# Reading a minibinder interface on thiazole tautomerase TenI

The target, thiazole tautomerase (TenI): MKNELHVISNGHMPFEELVNVAMQIESEIDYLHIREREKSTKELYKGVESLLKKGFPASKLVINDRIDIAILLNIPRVQLGYRSADVRLVKEKFSYLHVGYSVHSLEEAIVAFKNGADSLVYGHVFPTDCKKGVPARGLEEISDIASCLSIPITAIGGITPENTVDVLTNGVSGIAVMSGIVSSSNPYSKAKSYKESIRKWAEKHV

The starting 72-residue minibinder: GERREREVHFLFYRDERGNSMVEILIIQRVYAPDGRLLDRREARRVYQLADEVARALAEILTARHGDRVRFQ

In silico complex, binder last:
């Protein structure tokens, strides 16, 4: 339970470019989620292997959906969602894996918790520029989820360095950012600005 | 400095149609260093849940927050 910074890959760049971004931001983030839905198993395996060989810590990686990649490369964390393998079965078969689960409502969060999820990612708390019709009520709901459940919950969707404090005051364990860092012209500088916002908030609330 | 408190209460009930409901009441208070109440805010939200989900949540919350969980 720390004020964690999660960075989510965007699925749209060559993996070699993602490796370069990852190495730039590694010191400033807690977790990098590899979310590369359109890449083949072979490309994903080779890409993650390359990242590890360049020195990115396996302990900071989260493999989205692809449990097979996590197992083959000894990555201890996966992030699952409604299209993924069953959380209960995954925890039963691979008890050593940390299994995060993506939720969009209090009800989904409760079910995921009962099924054995070790952590949650809740979105969206703010509209992003590509999202339509999603109100900002996510802060209220994530606060309610955090009040109900004892596992870490991370907020995603529309989070900037400037609004990070509004998110952290709702009992969340961290924030997740995709385009605000990975798609930035200077990912290191952006990651650092998010980390500084988190650090300042944490110092006031120790 | 100022001291902040957050208090959460949970009320489980059935609505007029028989749906399982939970009301979450959050009370936030800010106190001056001398103990004077500076601010009090209240937020209330109601969720409709599937029956089995409501039961699961009630069990979770009773284990964690016993005296703040009520049933109608």
């Amino acid at each position: 339970m720390k004020n964690e910074l999660h960075v989510i890959s965007n699925g749209h760049m060559p993996f070699e470019e993602l490796v370069n971004v990852a190495m730039q931001i590694e010191s400033e983030i807690d977790y990098l989620h590899i979310r590369e839905r359109e890449k083949s198993t072979k490309e994903l395996y080779k890409g993650v292997e390359s990242l590890l060989k360049k020195g990115f810590p396996a302990s900071k990686l989260v493999i989205n959906d692809r449990i097979d990649i996590a197992i083959l490369l000894n990555i201890p964390r996966v992030q699952l969602g409604y299209r993924s393998a069953d959380v209960r079965l995954v925890k039963e078969k691979f008890s050593y894996l940390h299994v995060g689960y993506s939720v969009h409502s209090l009800e989904e969060a409760i079910v995921a918790f009962k099924n054995g999820a070790d952590s949650l990612v809740y979105g969206h708390v703010f509209p992003t520029d590509c999202k339509k019709g999603v109100p900002a009520r996510g802060l209220e709901e994530i606060s309610d989820i955090a009040s109900c459940l004892s596992i870490p919950i991370t907020a995603i969707g529309g989070i900037t360095p400037e609004n990070t404090v509004d998110v952290l005051t709702n009992g969340v364990s961290g924030i997740a950012v995709m385009s605000g860092i990975v798609s930035s012209s200077n990912p290191y500088s952006k990651a650092k600005s998010y980390k500084e916002s988190i650090r300042k908030w944490a110092e006031k609330h120790v | 400095g100022e001291r902040r408190e957050r208090e959460v209460h949970f009320l489980f009930y059935r609505d007029e149609r028989g749906n399982s409901m939970v009301e979450i009441l959050i009370i936030q208070r800010v106190y001056a260093p001398d103990g004077r109440l500076l601010d009090r805010r209240e937020a209330r939200r109601v969720y409709q849940l599937a029956d089995e989900v409501a039961r699961a949540l009630a069990e979770i919350l009773t284990a964690r927050h016993g005296d703040r969980v009520r049933f109608q």

The site on TenI is mostly helical. It combines nonpolar side chains (L106, I110, F113, C148, L149) with polar and charged ones (E107, K114, S143, D144, S147), and the binder covers it with three strands and a helix. Every residue numbered above 100 here is the target's, and the rest are the binder's.

All structures and outcomes below come from computation, without experimental testing. Each variant is built on and compared with the template, the best design so far.

## The helix and its neighbours

Problem: What does the bulkier L61F do in the binder's helix?

Solution: It underperforms in silico. L61 rests against target C148, whereas F61 finds no lasting contact, suggesting that the ring fits this spot poorly.

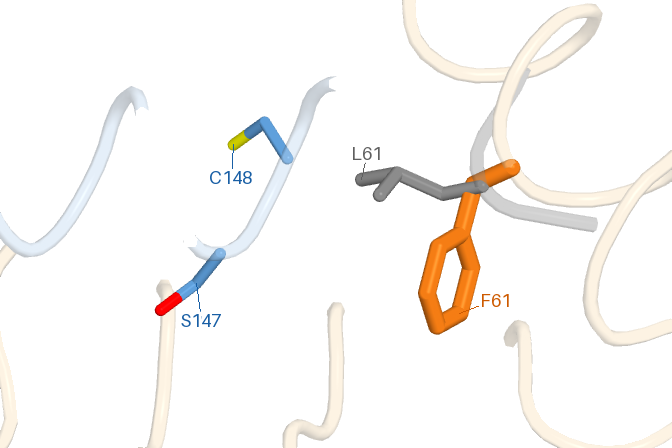
L61F near target S147 and C148, with the old side chain gray, the new one orange and target residues blue. The close-ups each come from a single predicted structure, whose polar contacts are dashed; the description keeps to bonds found in a majority of the models.

Problem: How does R55A, which removes a charge from the helix, fare?

Solution: The variant is expected to be a stronger binder and becomes the template. Neither arginine nor alanine steadily touches TenI, so contacts do not explain the gain.

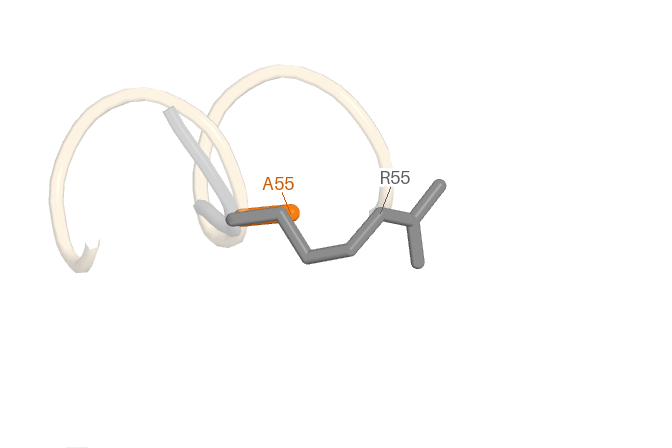
R55A, with no target residue close enough to draw.

Problem: Does A50Q, in the loop before the helix, make a difference?

Solution: Predicted binding is about the same, and the template stays. Glutamine adds packing against target E107 and keeps the hydrogen bond to it, which comes from the binder's backbone.

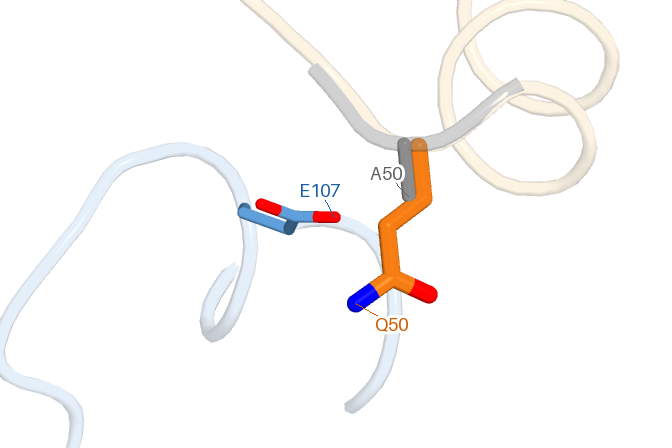
A50Q beside target E107.

Problem: What happens with I24V in strand 2 plus H65F in the helix?

Solution: The pair underperforms in silico. The smaller valine still meets target D144, and position 65 only grazes S147 with either ring. These contacts reveal neither the cause nor the mutation responsible.

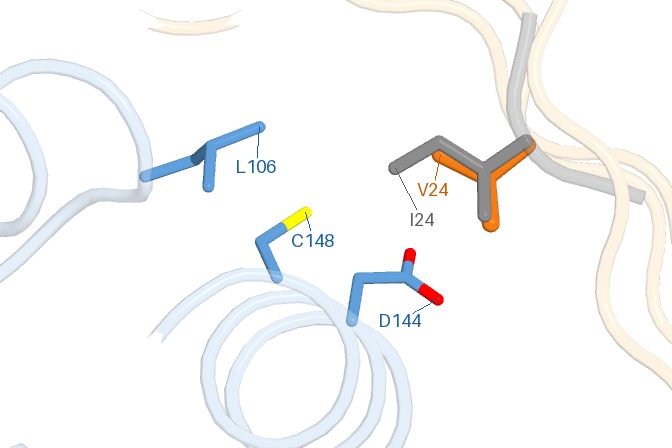
I24V among target L106, D144 and C148.

## Around target S143 and S147, and along the helix

Problem: How do V8P in strand 1 and I26L in strand 2 fare together?

Solution: A much weaker binder is expected. In the template, V8 lies against target S147 and I26 brushes D144. The variant cannot be placed reliably on TenI, leaving no contacts to explain the drop.

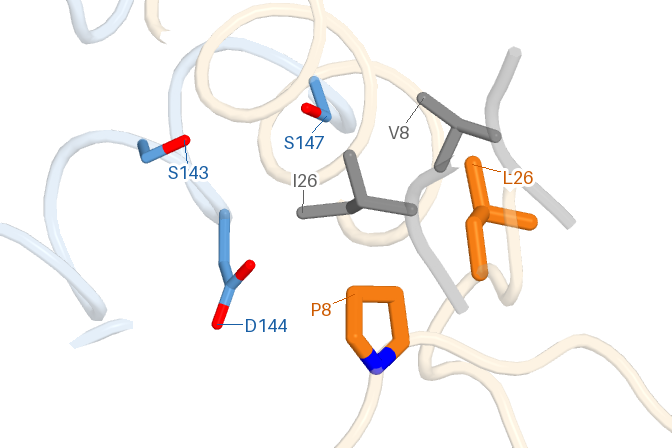
V8P and I26L overlaid on the template's pose, near target S143, D144 and S147.

Problem: What follows when T62E adds a negative charge to the helix?

Solution: The variant ties in silico and is set aside. Neither side chain keeps up contact with the target.

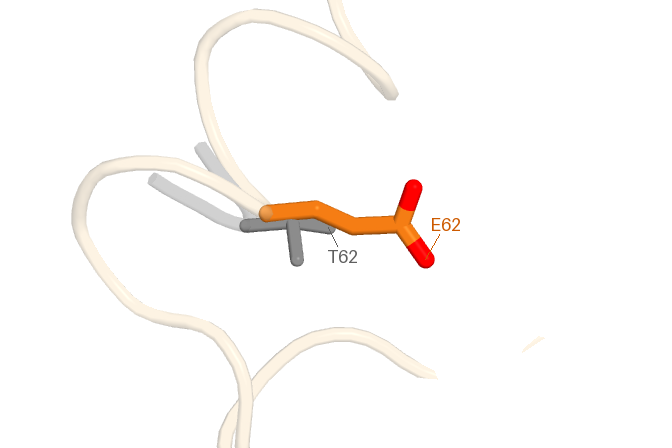
T62E, with no target residue within drawing range.

Problem: What if V8P is paired with the loop mutation A50P?

Solution: This variant outperforms the template in silico, and both prolines carry forward. P8 still sits against target S147, while P50, lacking an amide hydrogen, trades the backbone hydrogen bond to E107 for packing. Binder R4 now reaches H205, and R6 gains contact with N170 and a hydrogen bond to the S143 backbone. A stiffer backbone may help, but neither proline can be credited alone.

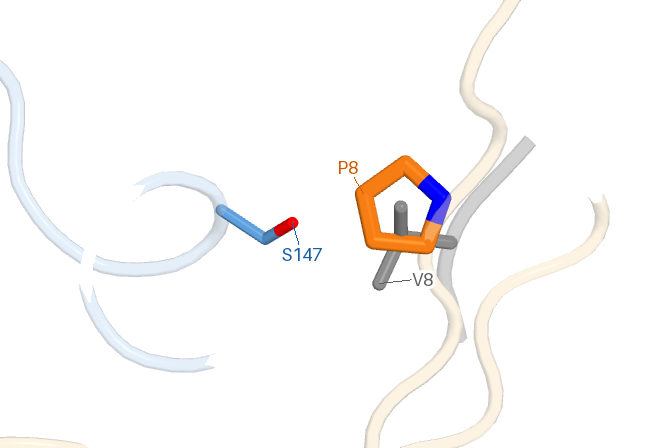
V8P beside target S147.

Problem: What does the aromatic Q28Y bring to strand 2?

Solution: Expected binding hardly moves, so Q28 stays. Glutamine skims target T169, whereas tyrosine hydrogen-bonds to S143, and binder R64 gains packing against C148. The new bond may merely replace one to water.

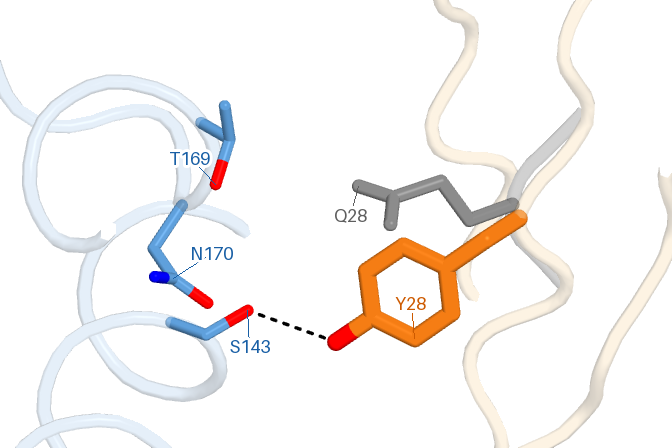
Q28Y near target S143, T169 and N170.

## Beside target E107

Problem: How does lengthening a helix side chain with V53L turn out?

Solution: It comes out level in silico and is not kept. Leucine retains target E107 but exchanges I110 for V111, plausibly an even trade of nonpolar partners. Binder R6 also gains a hydrogen bond to the N170 backbone.

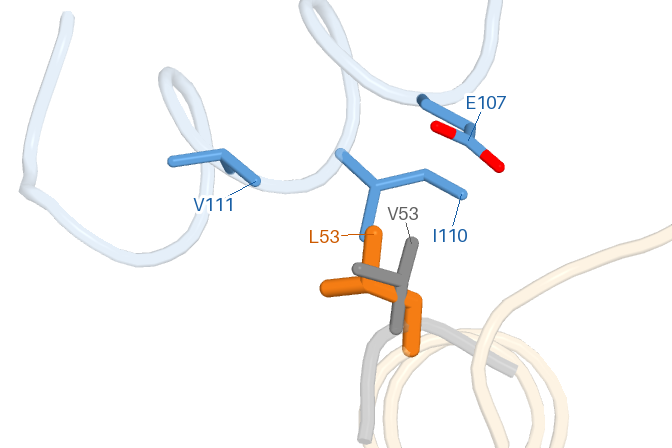
V53L among target E107, I110 and V111.

Problem: What comes of E2N in strand 1 with L49K in strand 3?

Solution: The variant underperforms by a wide margin in silico. In the template, E2 makes a backbone-to-backbone hydrogen bond with target K204, and L49 leans on E107. Although lysine might seem a natural partner for that glutamate, no dependable binding arrangement emerges. Either mutation could be responsible.

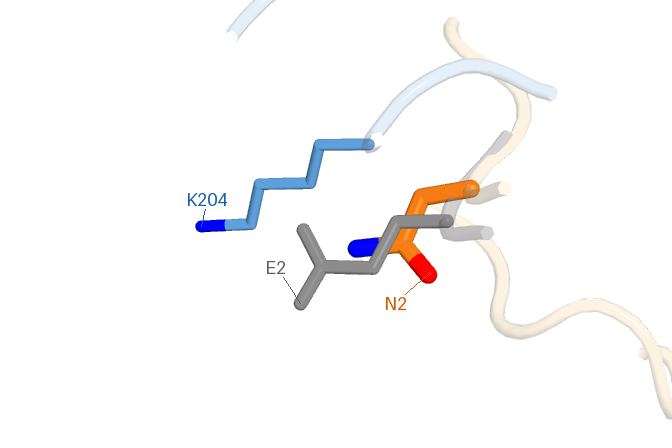
E2N overlaid on the template's pose, near target K204.

Problem: And what of L49H on its own?

Solution: It is expected to be a far weaker binder. Leucine's contact with target E107 gives way to an uncertain placement of the whole binder. Position 49 probably needs nonpolar packing despite its acidic neighbour, which would also fit the lysine result.

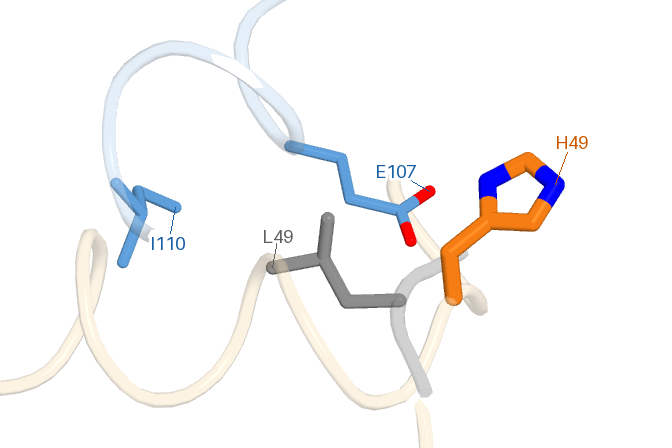
L49H overlaid on the template's pose, near target E107 and I110.

## The strands and the target's C-terminal tail

Problem: What results from R4L in strand 1 combined with I26L?

Solution: The pair outperforms in silico and gives the new template. L4 keeps arginine's contact with target H205 without the charge. L26 still brushes S143 and S147, though no longer D144, and binder R6 gains a hydrogen bond to the N170 backbone. Neither mutation is isolated. P8 and L26, which fared so poorly together earlier, now coexist, so their effect apparently depends on the surrounding sequence.

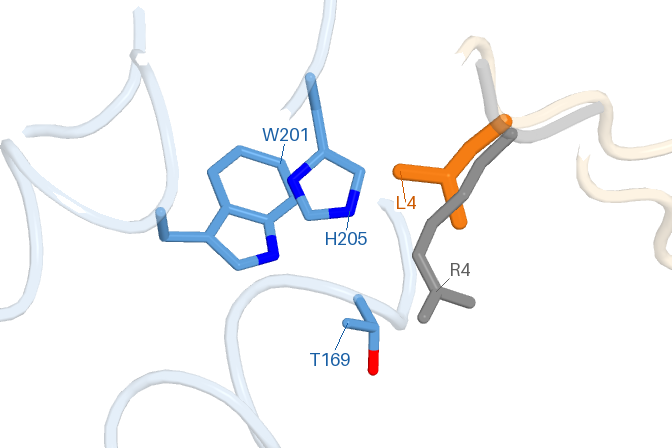
R4L near target T169, W201 and H205.

Problem: How does the template respond to E2L in strand 1 and A56P in the helix?

Solution: Its predicted strength holds, and neither is adopted. L2 preserves backbone hydrogen bonds with target K204 and V206 and adds packing against K204. P56 touches K114 as alanine does, but K114 loses its salt bridge to binder E59 and its contact with I60. Gains and losses may cancel.

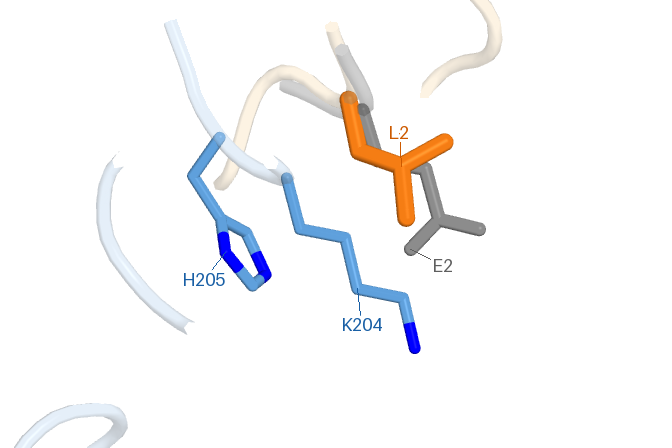
E2L beside target K204 and H205.

Problem: Do V30T in strand 2 and L37V in a loop alter the picture?

Solution: The variant matches the template in silico and is left behind. Neither position engages TenI steadily before or after, although binder L4 loses touch with H205.

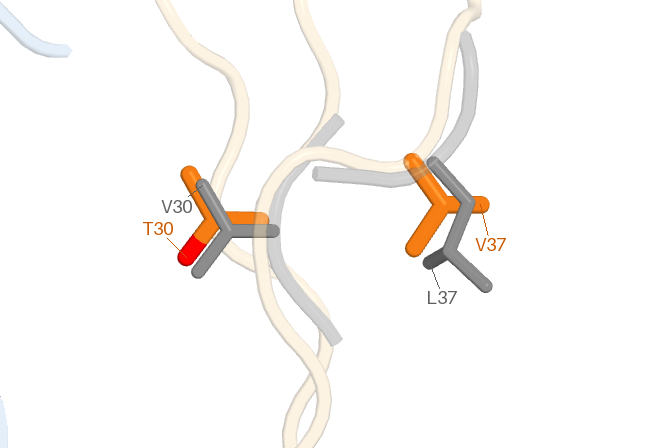
V30T and L37V, with no target residue near enough to show.

## The patch around target C148 and the binder's edges

Problem: What do two rings, L26F in strand 2 and L57F in the helix, do?

Solution: A weaker binder is expected. F26 presses on target D144 and S147, and F57 adds L106 to leucine's partners, I110 and C148. Other gains include a salt bridge from binder R6 to D144. However, E2 loses its backbone bond to K204, L4 leaves H205, and R6 loses its bond to N170. The added bulk may shift strand 1 away from the target's tail.

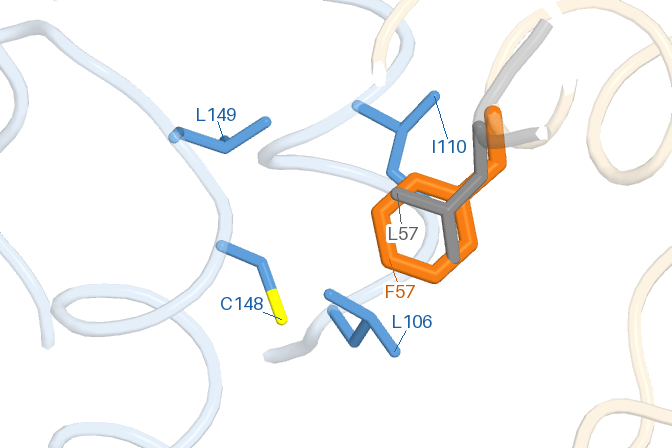
L57F among target L106, I110, C148 and L149.

Problem: What is the effect of A32G, which allows a loop more flexibility?

Solution: The prediction is essentially unchanged, and A32 remains. Neither residue has a regular partner on the target.

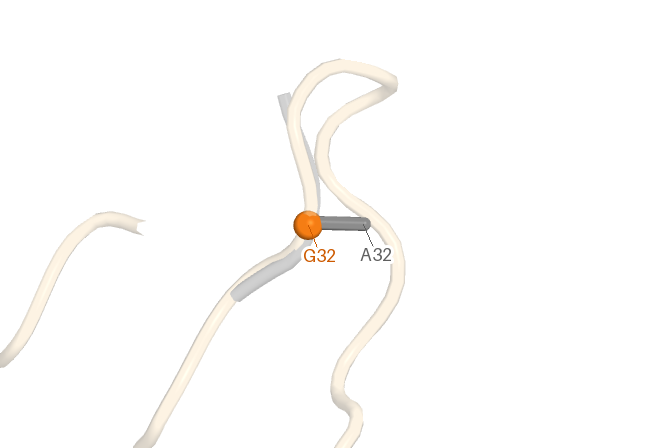
A32G, with no target residue close enough to appear.

Problem: How does L61V in the helix fare with R68N in a loop?

Solution: They draw with the template in silico and are not carried forward. Valine, unlike phenylalanine, keeps the contact with target C148, while position 68 stays unengaged. Binder R64 gains packing against C148 but loses a hydrogen bond to the A146 backbone, and F10 slips off S147.

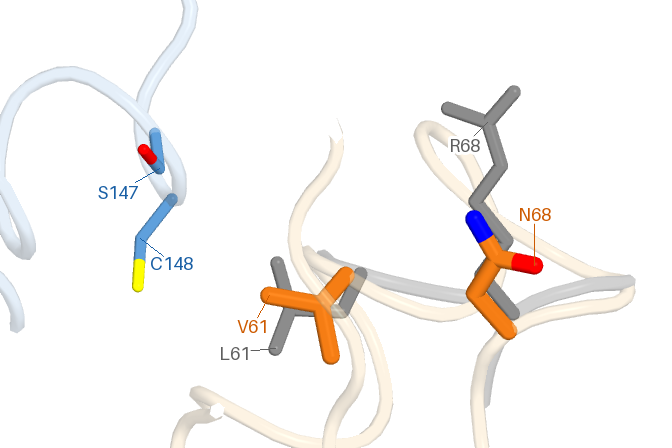
L61V and R68N, shown with target S147 and C148.

Problem: What happens when E2F and R3V make strand 1 more hydrophobic?

Solution: Comparable binding is expected, so the template stands. F2 adds packing against target K204, and V3 reaches V206 where arginine has no steady partner. Position 2 keeps its backbone bonds to both, which may matter more than its side chain.

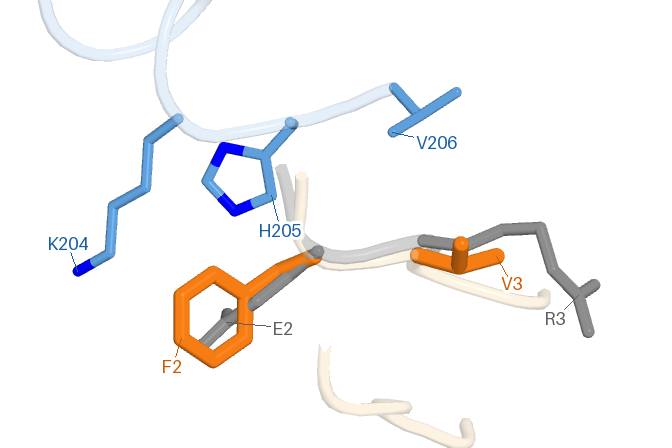
E2F and R3V near target K204, H205 and V206.

## What TenI wants from a binder

The best design carries R4L, V8P, I26L, A50P and R55A, and far outperforms the start in silico: GERLEREPHFLFYRDERGNSMVEILLIQRVYAPDGRLLDRREARRVYQLPDEVAAALAEILTARHGDRVRFQ

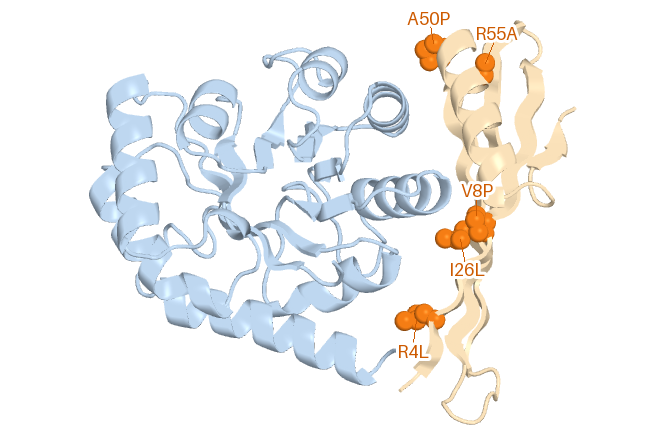
The final complex, with the target pale blue, the binder pale orange and side chains that differ from the start as orange spheres.

The predictions favor aliphatic helix residues over the target's nonpolar patch: V53 and L57 on I110, I60 on F113 and L149, and leucine or valine at 61 on C148. Beside target E107 they favor leucine at 49, followed in the best design by P50.

Polar contacts surround this core, although no variant mutates the side chains that make them, apart from H65. Binder R6 hydrogen-bonds to S143 and S147, R45 and Y47 engage D144, E59 pairs with K114, and R64 and H65 bind the backbone around S147. Position 2 holds the target's tail through its backbone and accepts glutamate, leucine or phenylalanine.

The predictions argue against histidine, and probably lysine, at 49, phenylalanine at 61, paired rings at 26 and 57, and I24V with H65F. Extra contacts alone do not ensure stronger predicted binding, and each combination needs judging in its own template.